Substitutions in a minibinder against a bacterial DUF4286 family protein

Target, a bacterial DUF4286 family protein: MIRYEILLPLFYNDGRRIKEEKLTETDHELVAQFGATSTDAIIVKGHWIYQSTLYEDKLVRVRIDTEDTPSNLEFIRNYKEILKERFQQLDIWITAQQIEVI

Starting binder: NNNESSFLGRLLRIFKLLKHVKDEKDREAAIDFVYDLIREGVEAWAYVDKDGEIKFRLEHDGVTRIYSLAEFVALGKERAAAKQ

Predicted starting complex, target first:
């Protein structure tokens, strides 16, 4: 099995909220593709140190545990580009980790 | 298949129940307030109680408060007015 974790912002870089419809759309698409997802709210300290300033940000972590197949990886790669546009981000942090369910 | 114990599932249920606020400006103020609560570390749930009334449970620093829909909207409007 593979675990994909996607970090979604709740706020644009200027501090404006990202409209709730974008979160709803993302949840529905991922549930439709993979079934149930697991989510939590996390505080990720944004660690772009510029001008000696550390940032703290609130993110939603979406966890997808699925089969490790090329088609799932291709979907995630394509979906990353959709999320970058939807959330107006230069990058969307996605990790993949091999897992064993006992 | 939204699990209300998950953060996003709880958040989406809050938004779903806020659709019962007919005034768009009031609804937007309440939604903004939800994002403020997230930023402030306040946990929030929305549900329908046994009498069919929409309720919001807010939990912060071990203190729980329960608000009606009208009370939650009023809090959001008060917060929005303070930002202007």
């Amino acid at each position: 099995m593979i675990r994909y974790e996607i970090l979604l912002p709740l706020f644009y870089n200027d501090g404006r909220r990202i409209k709730e419809e974008k979160l709803t759309e993302t949840d529905h698409e991922l549930v439709a593709q993979f079934g149930a997802t697991s989510t939590d709210a996390i505080i990720v300290k944004g660690h772009w140190i510029y001008q000696s300033t550390l940032y703290e940000d609130k993110l939603v972590r979406v966890r997808i545990d699925t089969e490790d197949t090329p088609s799932n990886l291709e979907f995630i790669r394509n979906y990353k580009e959709i999320l970058k546009e939807r959330f107006q981000q230069l990058d969307i942090w996605i990790t993949a980790q091999q897992i064993e369910v006992i | 298949n939204n699990n209300e114990s998950s953060f996003l599932g709880r958040l989406l249920r809050i938004f779903k129940l806020l659709k019962h606020v007919k005034d768009e400006k009031d609804r937007e103020a309440a939604i903004d307030f939800v994002y403020d609560l997230i930023r402030e570390g306040v946990e929030a749930w929305a549900y329908v109680d046994k009498d069919g009334e929409i309720k919001f449970r807010l939990e912060h620093d071990g203190v729980t408060r329960i608000y009606s829909l009208a009370e939650f909207v009023a809090l959001g409007k008060e917060r929005a007015a303070a930002k202007q």

All structures and changes in binding described here are computed predictions, not measurements.

Trial 1. Problem: Is the E28→W variant predicted to bind more strongly than the starting binder, the initial baseline? Solution: No, far more weakly. E28, in binder helix 2, forms a salt bridge with target R17, although it also lies near the like charge of target E20. Tryptophan cannot form that bridge, which may be why the variant has no reliable placement on the target.

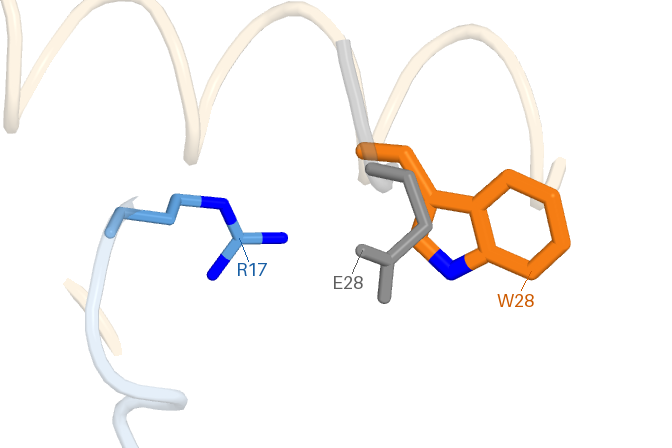
E28→W beside target R17, with the old side chain in gray, the new one in orange and the target in blue. The close-ups each come from a single predicted structure, whose polar contacts are dashed; only those that persist from model to model count as bonds in the text.

Trial 2. Problem: Evaluate K16→E: is the predicted binder better, worse or equivalent? Solution: Equivalent, so the baseline stays. Neither side chain makes a steady target contact from this position in binder helix 1, which probably explains why reversing the charge matters so little. Elsewhere, binder Y35 adds packing against target I18, without evident benefit.

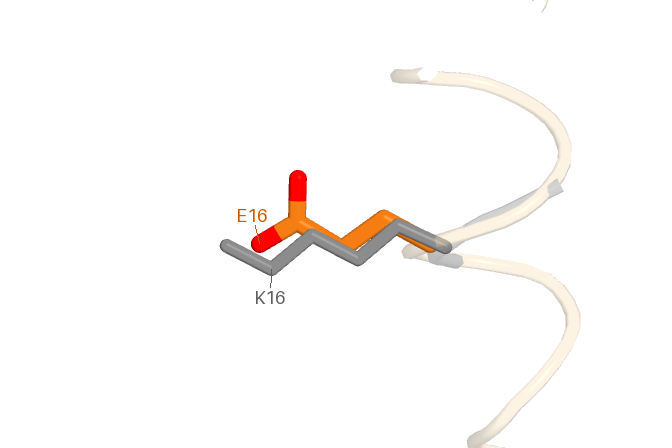
K16→E, with no target residue near enough to draw.

Trial 3. Problem: Is Y35→Q a gain-of-affinity substitution? Solution: No, it greatly reduces predicted affinity. Y35, in binder helix 2, rests against target L10, F11 and R17 and hydrogen bonds to the backbone of target I18 and E20. Glutamine can form hydrogen bonds but lacks the ring's reach and broad surface, a likely reason that no convincing complex emerges.

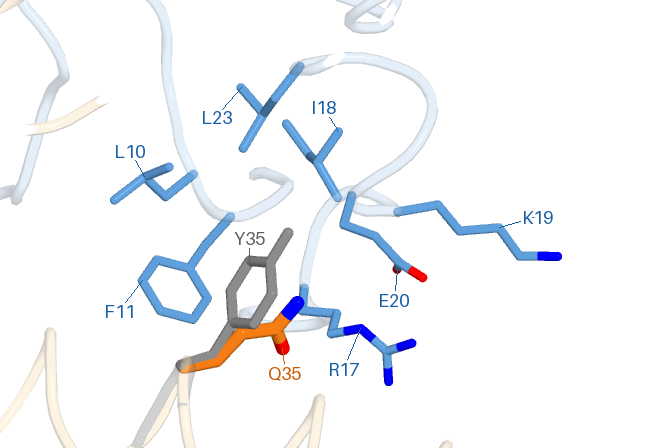
Y35→Q overlaid on the baseline pose, among target residues including L10, F11, R17, I18 and E20.

Trial 4. Problem: In your opinion, does E28→Q push predicted affinity up or down? Solution: Down. Glutamine keeps roughly the shape of glutamate while removing both its charge attraction to target R17 and its repulsion from target E20. The binder's placement becomes uncertain, suggesting that the salt bridge is worth more than the repulsion costs.

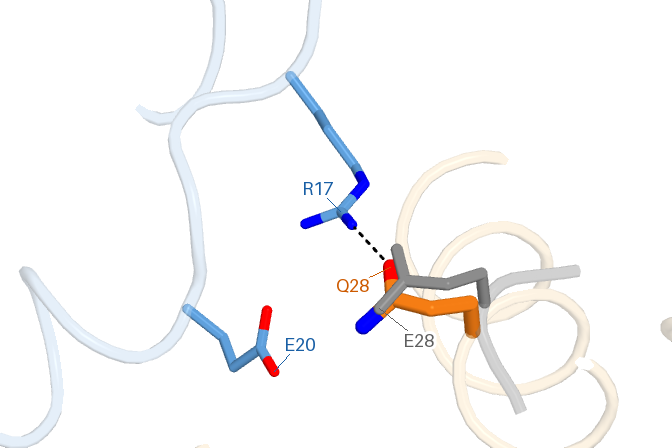
E28→Q with target R17 and E20.

Trial 5. Problem: After F15→L, how well is the design expected to bind? Solution: Less well than before. F15, in binder helix 1, lies against target E20, whereas the leucine variant has no dependable bound arrangement. Leucine is also hydrophobic, so the size or flat face of the ring seems to matter.

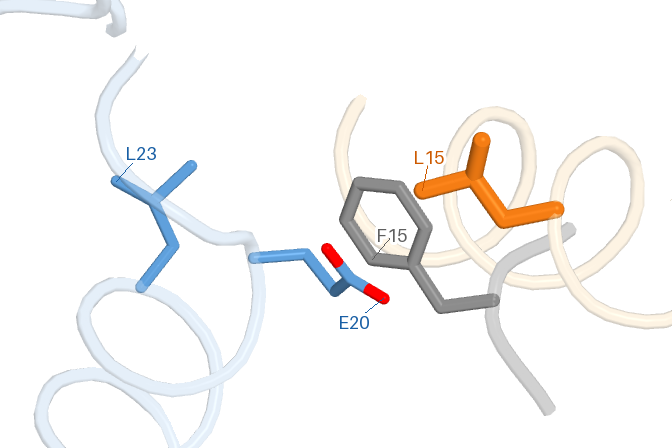
F15→L with target E20 and L23.

Trial 6. Problem: Rank L12→V against the baseline: which is predicted to bind more strongly? Solution: The variant, by a wide margin, and it becomes the baseline. L12, in binder helix 1, touches L23, T24 and D27 on a target helix; valine keeps only the last two. Binder F7 gains a backbone hydrogen bond with target A41 and trades packing on target D40 and A41 for I43, while binder S6 loses its hydrogen bond to target T39. The shorter side chain may let helix 1 settle more favorably against the target strand.

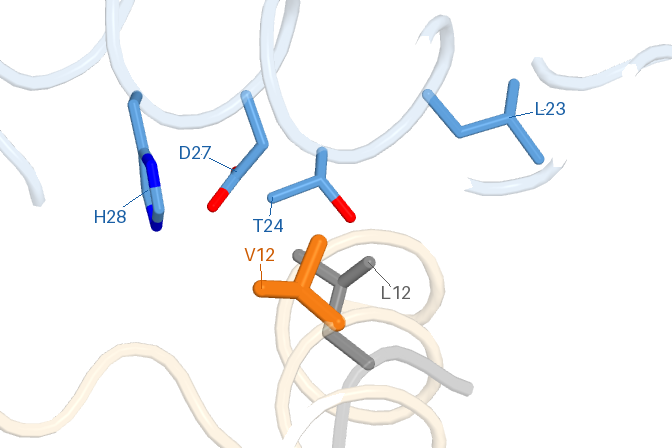
L12→V with target L23, T24, D27 and H28.

Trial 7. Problem: Is the I31→K variant a stronger binder than the baseline? Solution: No, it is predicted to be equivalent and is not kept. I31, in binder helix 2, packs against target R17 and E20. Lysine still touches target E20 and adds a salt bridge to it, but brings a positive charge close to target R17. Attraction and repulsion plausibly cancel.

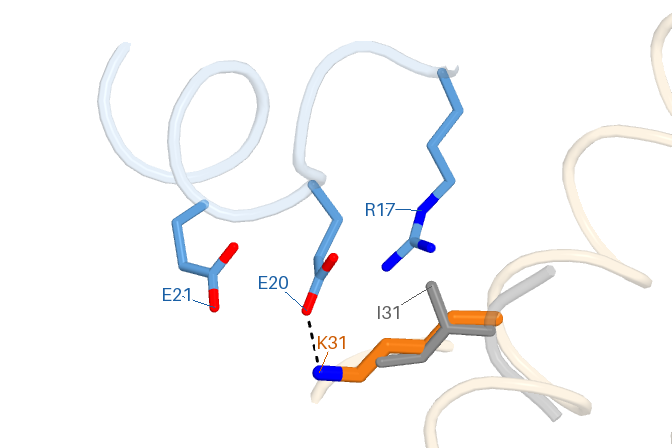
I31→K with target R17, E20 and E21.

Trial 8. Problem: Evaluate L8→F: better binder, worse binder or equivalent? Solution: Worse, by prediction. In the baseline, L8 of binder helix 1 touches only target D27. Phenylalanine also reaches target L23, T39 and V62, but binder V12 leaves target T24 and binder R39 loses its salt bridge to target D57. Fitting the ring may cost more than the added packing returns.

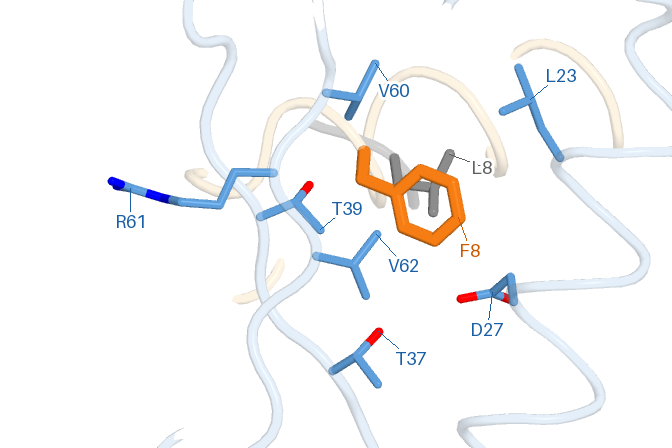
L8→F among target residues including L23, D27, T39 and V62.

Trial 9. Problem: Does F15→K bring a gain in affinity? Solution: No, computed affinity falls sharply. A lysine might seem a natural partner for target E20, which the binder's phenylalanine touches, yet the variant cannot be placed with confidence. This position appears to need aromatic packing more than an opposite charge.

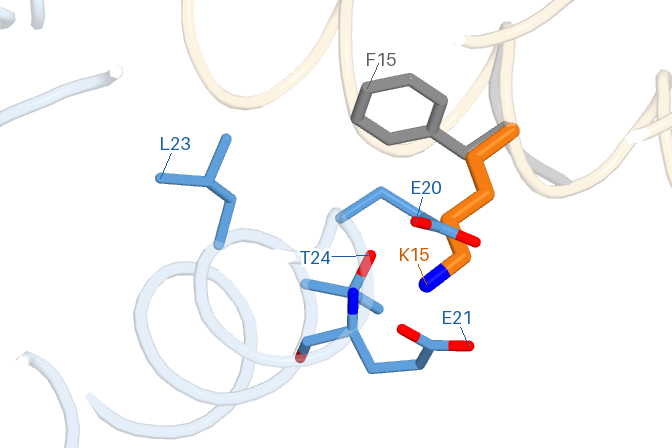
F15→K overlaid on the baseline pose, with target E20, E21, L23 and T24.

Trial 10. Problem: Would you say L8→K moves predicted affinity up or down? Solution: Down. The leucine's contact with target D27 disappears, and lysine finds no lasting partner. The binder shifts: its L11 now meets target L10 and I43, but its F7 loses the backbone bond to target A41 and packing on target I43 and V60. A charged group seems poorly suited to this partly nonpolar site.

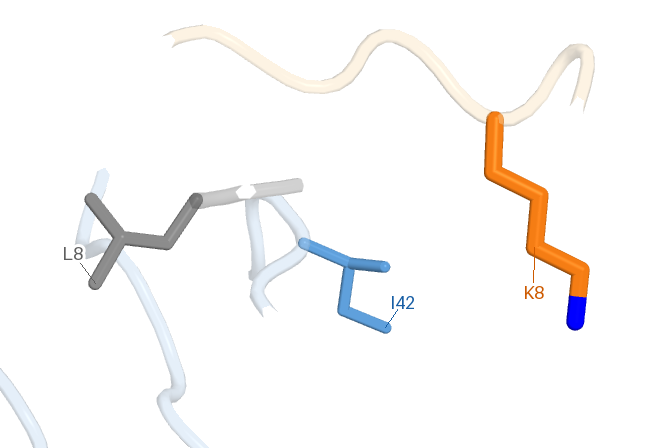
L8→K with target I42, the old binder overlaid on the new pose.

Trial 11. Problem: After F7→V, how well is the design expected to bind? Solution: Probably about as well as before, so F7 stays. In binder helix 1, F7 packs against target I42, I43 and V60 and shares a backbone hydrogen bond with target A41. The valine variant loses that bond but packs against target A41, I42 and V60, suggesting that a smaller hydrophobic residue can serve this patch.

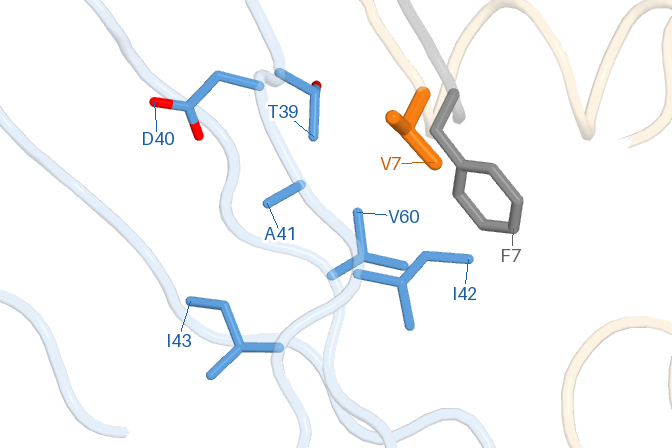
F7→V among target residues including A41, I42, I43 and V60.

Trial 12. Problem: Rank L8→W against the baseline: which has the higher predicted affinity? Solution: The baseline. Where leucine merely touches target D27, tryptophan also hydrogen bonds to it and spreads across target L8, L23, T26, T39, V60 and V62. However, the binder moves, its F7 losing the backbone bond to target A41 and its V12 losing target T24. The bulk probably displaces helix 1, so more contacts need not mean a better fit.

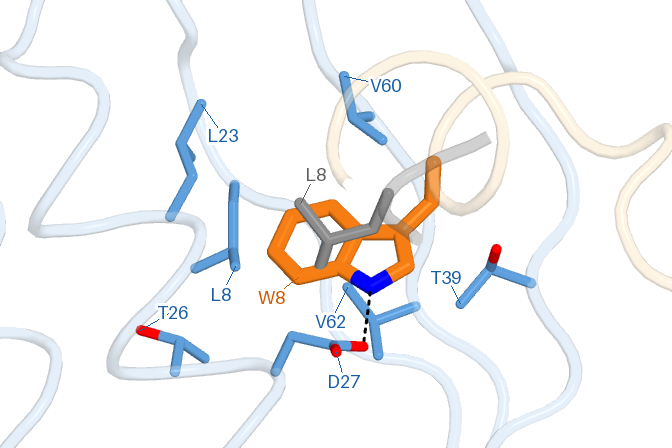
L8→W among target residues including L23, T26, D27, T39 and V62.

Trial 13. Problem: Is the I38→H variant predicted to be a stronger binder than the baseline? Solution: No, weaker. I38, in binder helix 2, hydrogen bonds through its backbone to target K58. Histidine instead packs against target L10, A41 and K58, while binder F7 leaves target I43 and switches its backbone pairing from target A41 to T39. That slip along the strand may account for the decline.

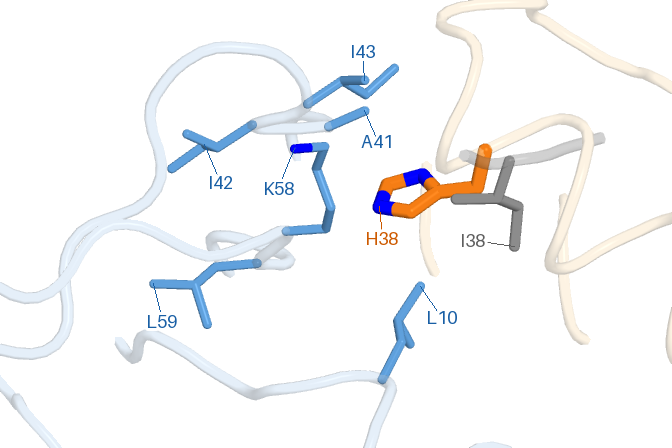
I38→H among target residues including L10, A41 and K58.

Trial 14. Problem: Evaluate V12→F: is modelled binding better, worse or equivalent? Solution: Worse. Phenylalanine keeps valine's contacts with target T24 and D27 and reaches target L23, as the starting leucine does. Binder F7 again pairs with target T39 in place of A41 and loses target I43. Both larger residues thus seem to hold helix 1 in a less favorable position.

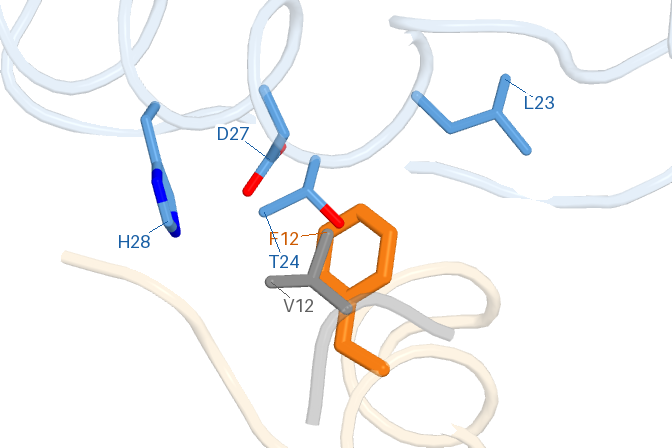
V12→F with target L23, T24, D27 and H28.

Trial 15. Problem: Is Y35→K a gain-of-affinity substitution? Solution: No, predicted affinity drops steeply. The baseline tyrosine lies against target F11 and R17 and bonds to the backbone of target I18 and E20; with lysine, no trustworthy pose is found. As with glutamine, a flexible polar chain apparently cannot replace a rigid ring tipped with a hydroxyl.

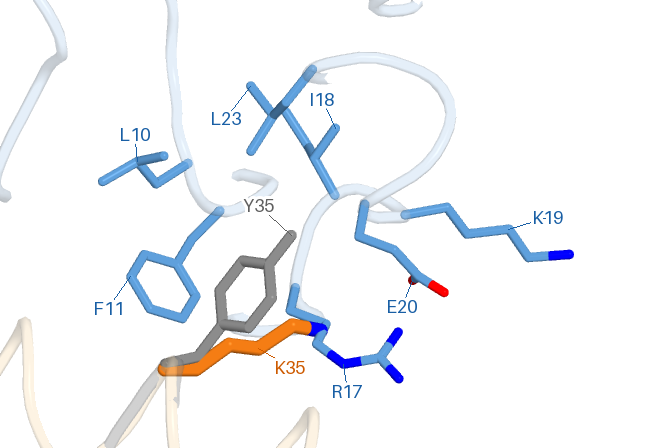
Y35→K overlaid on the baseline pose, among target residues including F11, R17, I18 and E20.

Trial 16. Problem: In your view, does F7→H send predicted affinity up or down? Solution: Down. Histidine keeps the backbone bond to target A41 and packing on target I42 and I43, but loses target V60. Binder R39 also trades its salt bridge with target D57 for a hydrogen bond to the backbone of target G15. The tolerated valine variant makes that same trade, so histidine's polarity and the missing V60 contact are likelier causes.

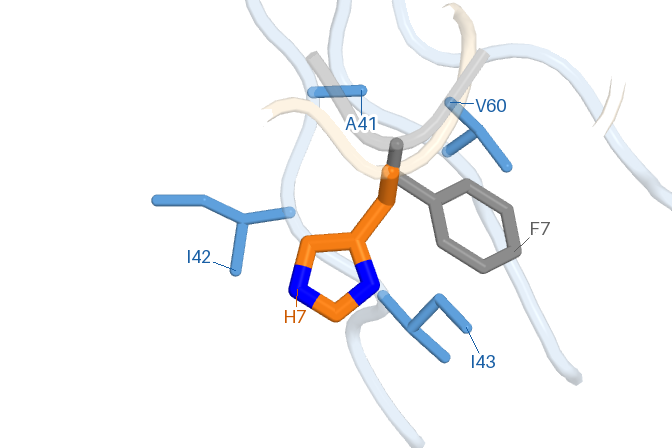
F7→H with target A41, I42, I43 and V60.

Trial 17. Problem: After D32→P, how well is the design expected to bind? Solution: Far less well than before. D32, in binder helix 2, forms a salt bridge with target R17, which proline can only touch. Binder E28 and I31 lose their hold on that arginine too, and binder F7 loses its backbone bond to target A41. Proline lacks the amide hydrogen that a helix relies on, so distortion may compound the lost charge.

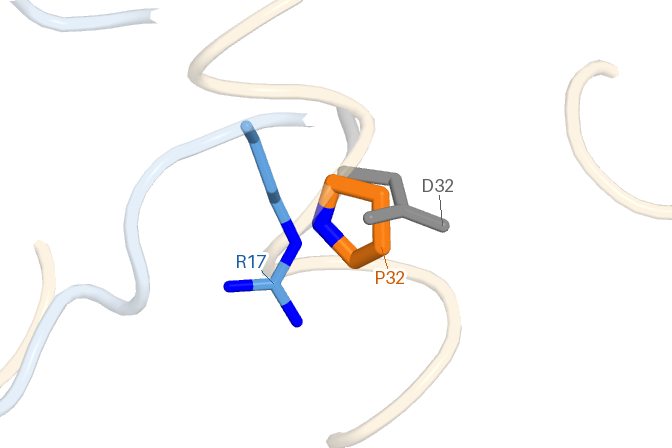
D32→P with target R17.

Trial 18. Problem: Rank S6→N against the baseline: which is predicted to bind more strongly? Solution: The variant, which becomes the baseline. S6, in the binder loop before helix 1, only grazes target D40 and A41, whereas asparagine packs against both. Its extra length probably gives a closer fit to the target strand while keeping the position polar.

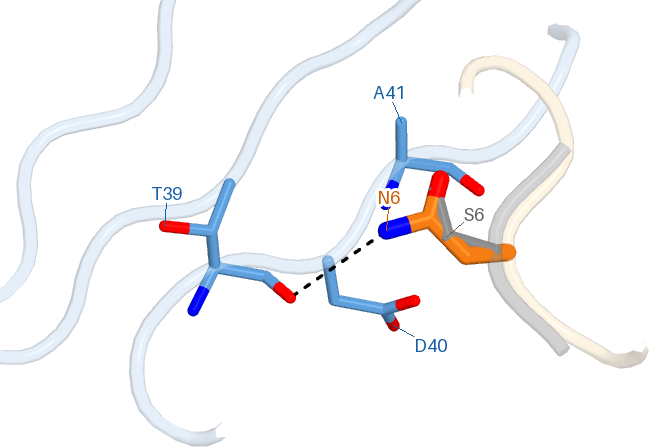
S6→N with target T39, D40 and A41.

Trial 19. Problem: Is the N6→W variant a stronger binder than the baseline? Solution: No, it is predicted to be much weaker. Packing on target D40 and A41 gives way to a backbone hydrogen bond with target R61 as the binder changes position. Binder L8 gains target V60 and V62, but binder F7 loses its bond to target A41 and its packing on target I43 and V60. Tryptophan is probably too large for the site asparagine occupies.

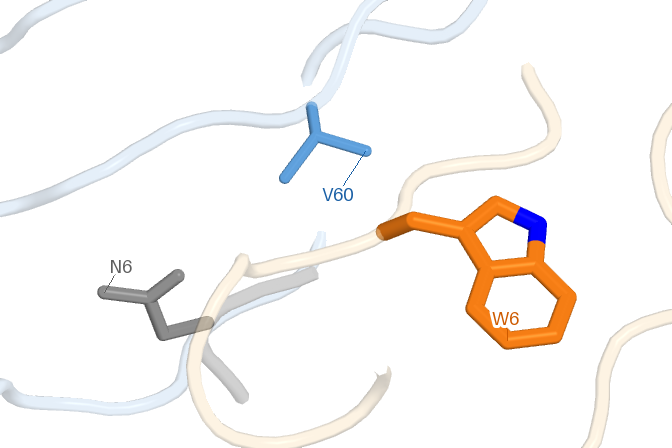
N6→W with target V60, the old binder overlaid on the new pose.

The best design overall carries L12→V and S6→N and is predicted to bind far better than the starting binder, with a confidently modelled interface.

Final binder: NNNESNFLGRLVRIFKLLKHVKDEKDREAAIDFVYDLIREGVEAWAYVDKDGEIKFRLEHDGVTRIYSLAEFVALGKERAAAKQ

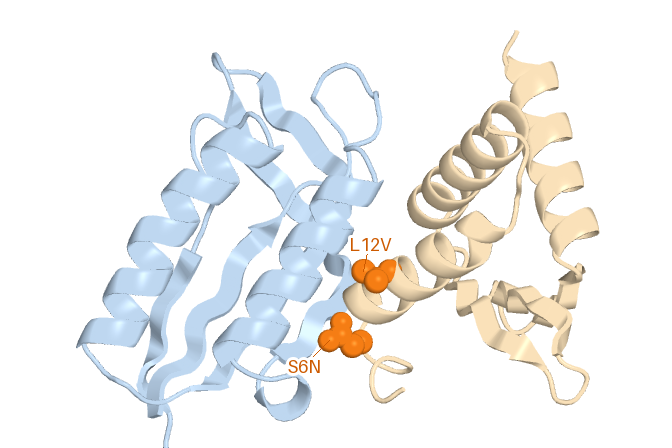
The final complex, with the target in pale blue, the binder in pale orange and the substituted side chains N6 and V12 as orange spheres.

The predictions favor a binder that holds this target with two helices. Along helix 1 and its preceding loop, they favor a modest polar residue, asparagine, at position 6 against target D40 and A41, and a hydrophobic phenylalanine or valine at 7 against target I42 and V60. Leucine at 8 and the compact valine at 12 fit the target helix around D27, while phenylalanine at 15 covers target E20.

On helix 2, the predictions favor acidic residues at 28 and 32 flanking target R17, and tyrosine at 35, which combines packing with hydrogen bonds to the target backbone. Binder R39 adds contacts with target F11 and D57, though it is not itself varied. Position 31 accepts isoleucine or lysine, and position 16 accepts either charge.

The predictions disfavor bulky rings at binder positions 6, 8 and 12, lysine at 8, histidine at 7 or 38, proline at 32, and removal of the charge at 28 or the rings at 15 and 35.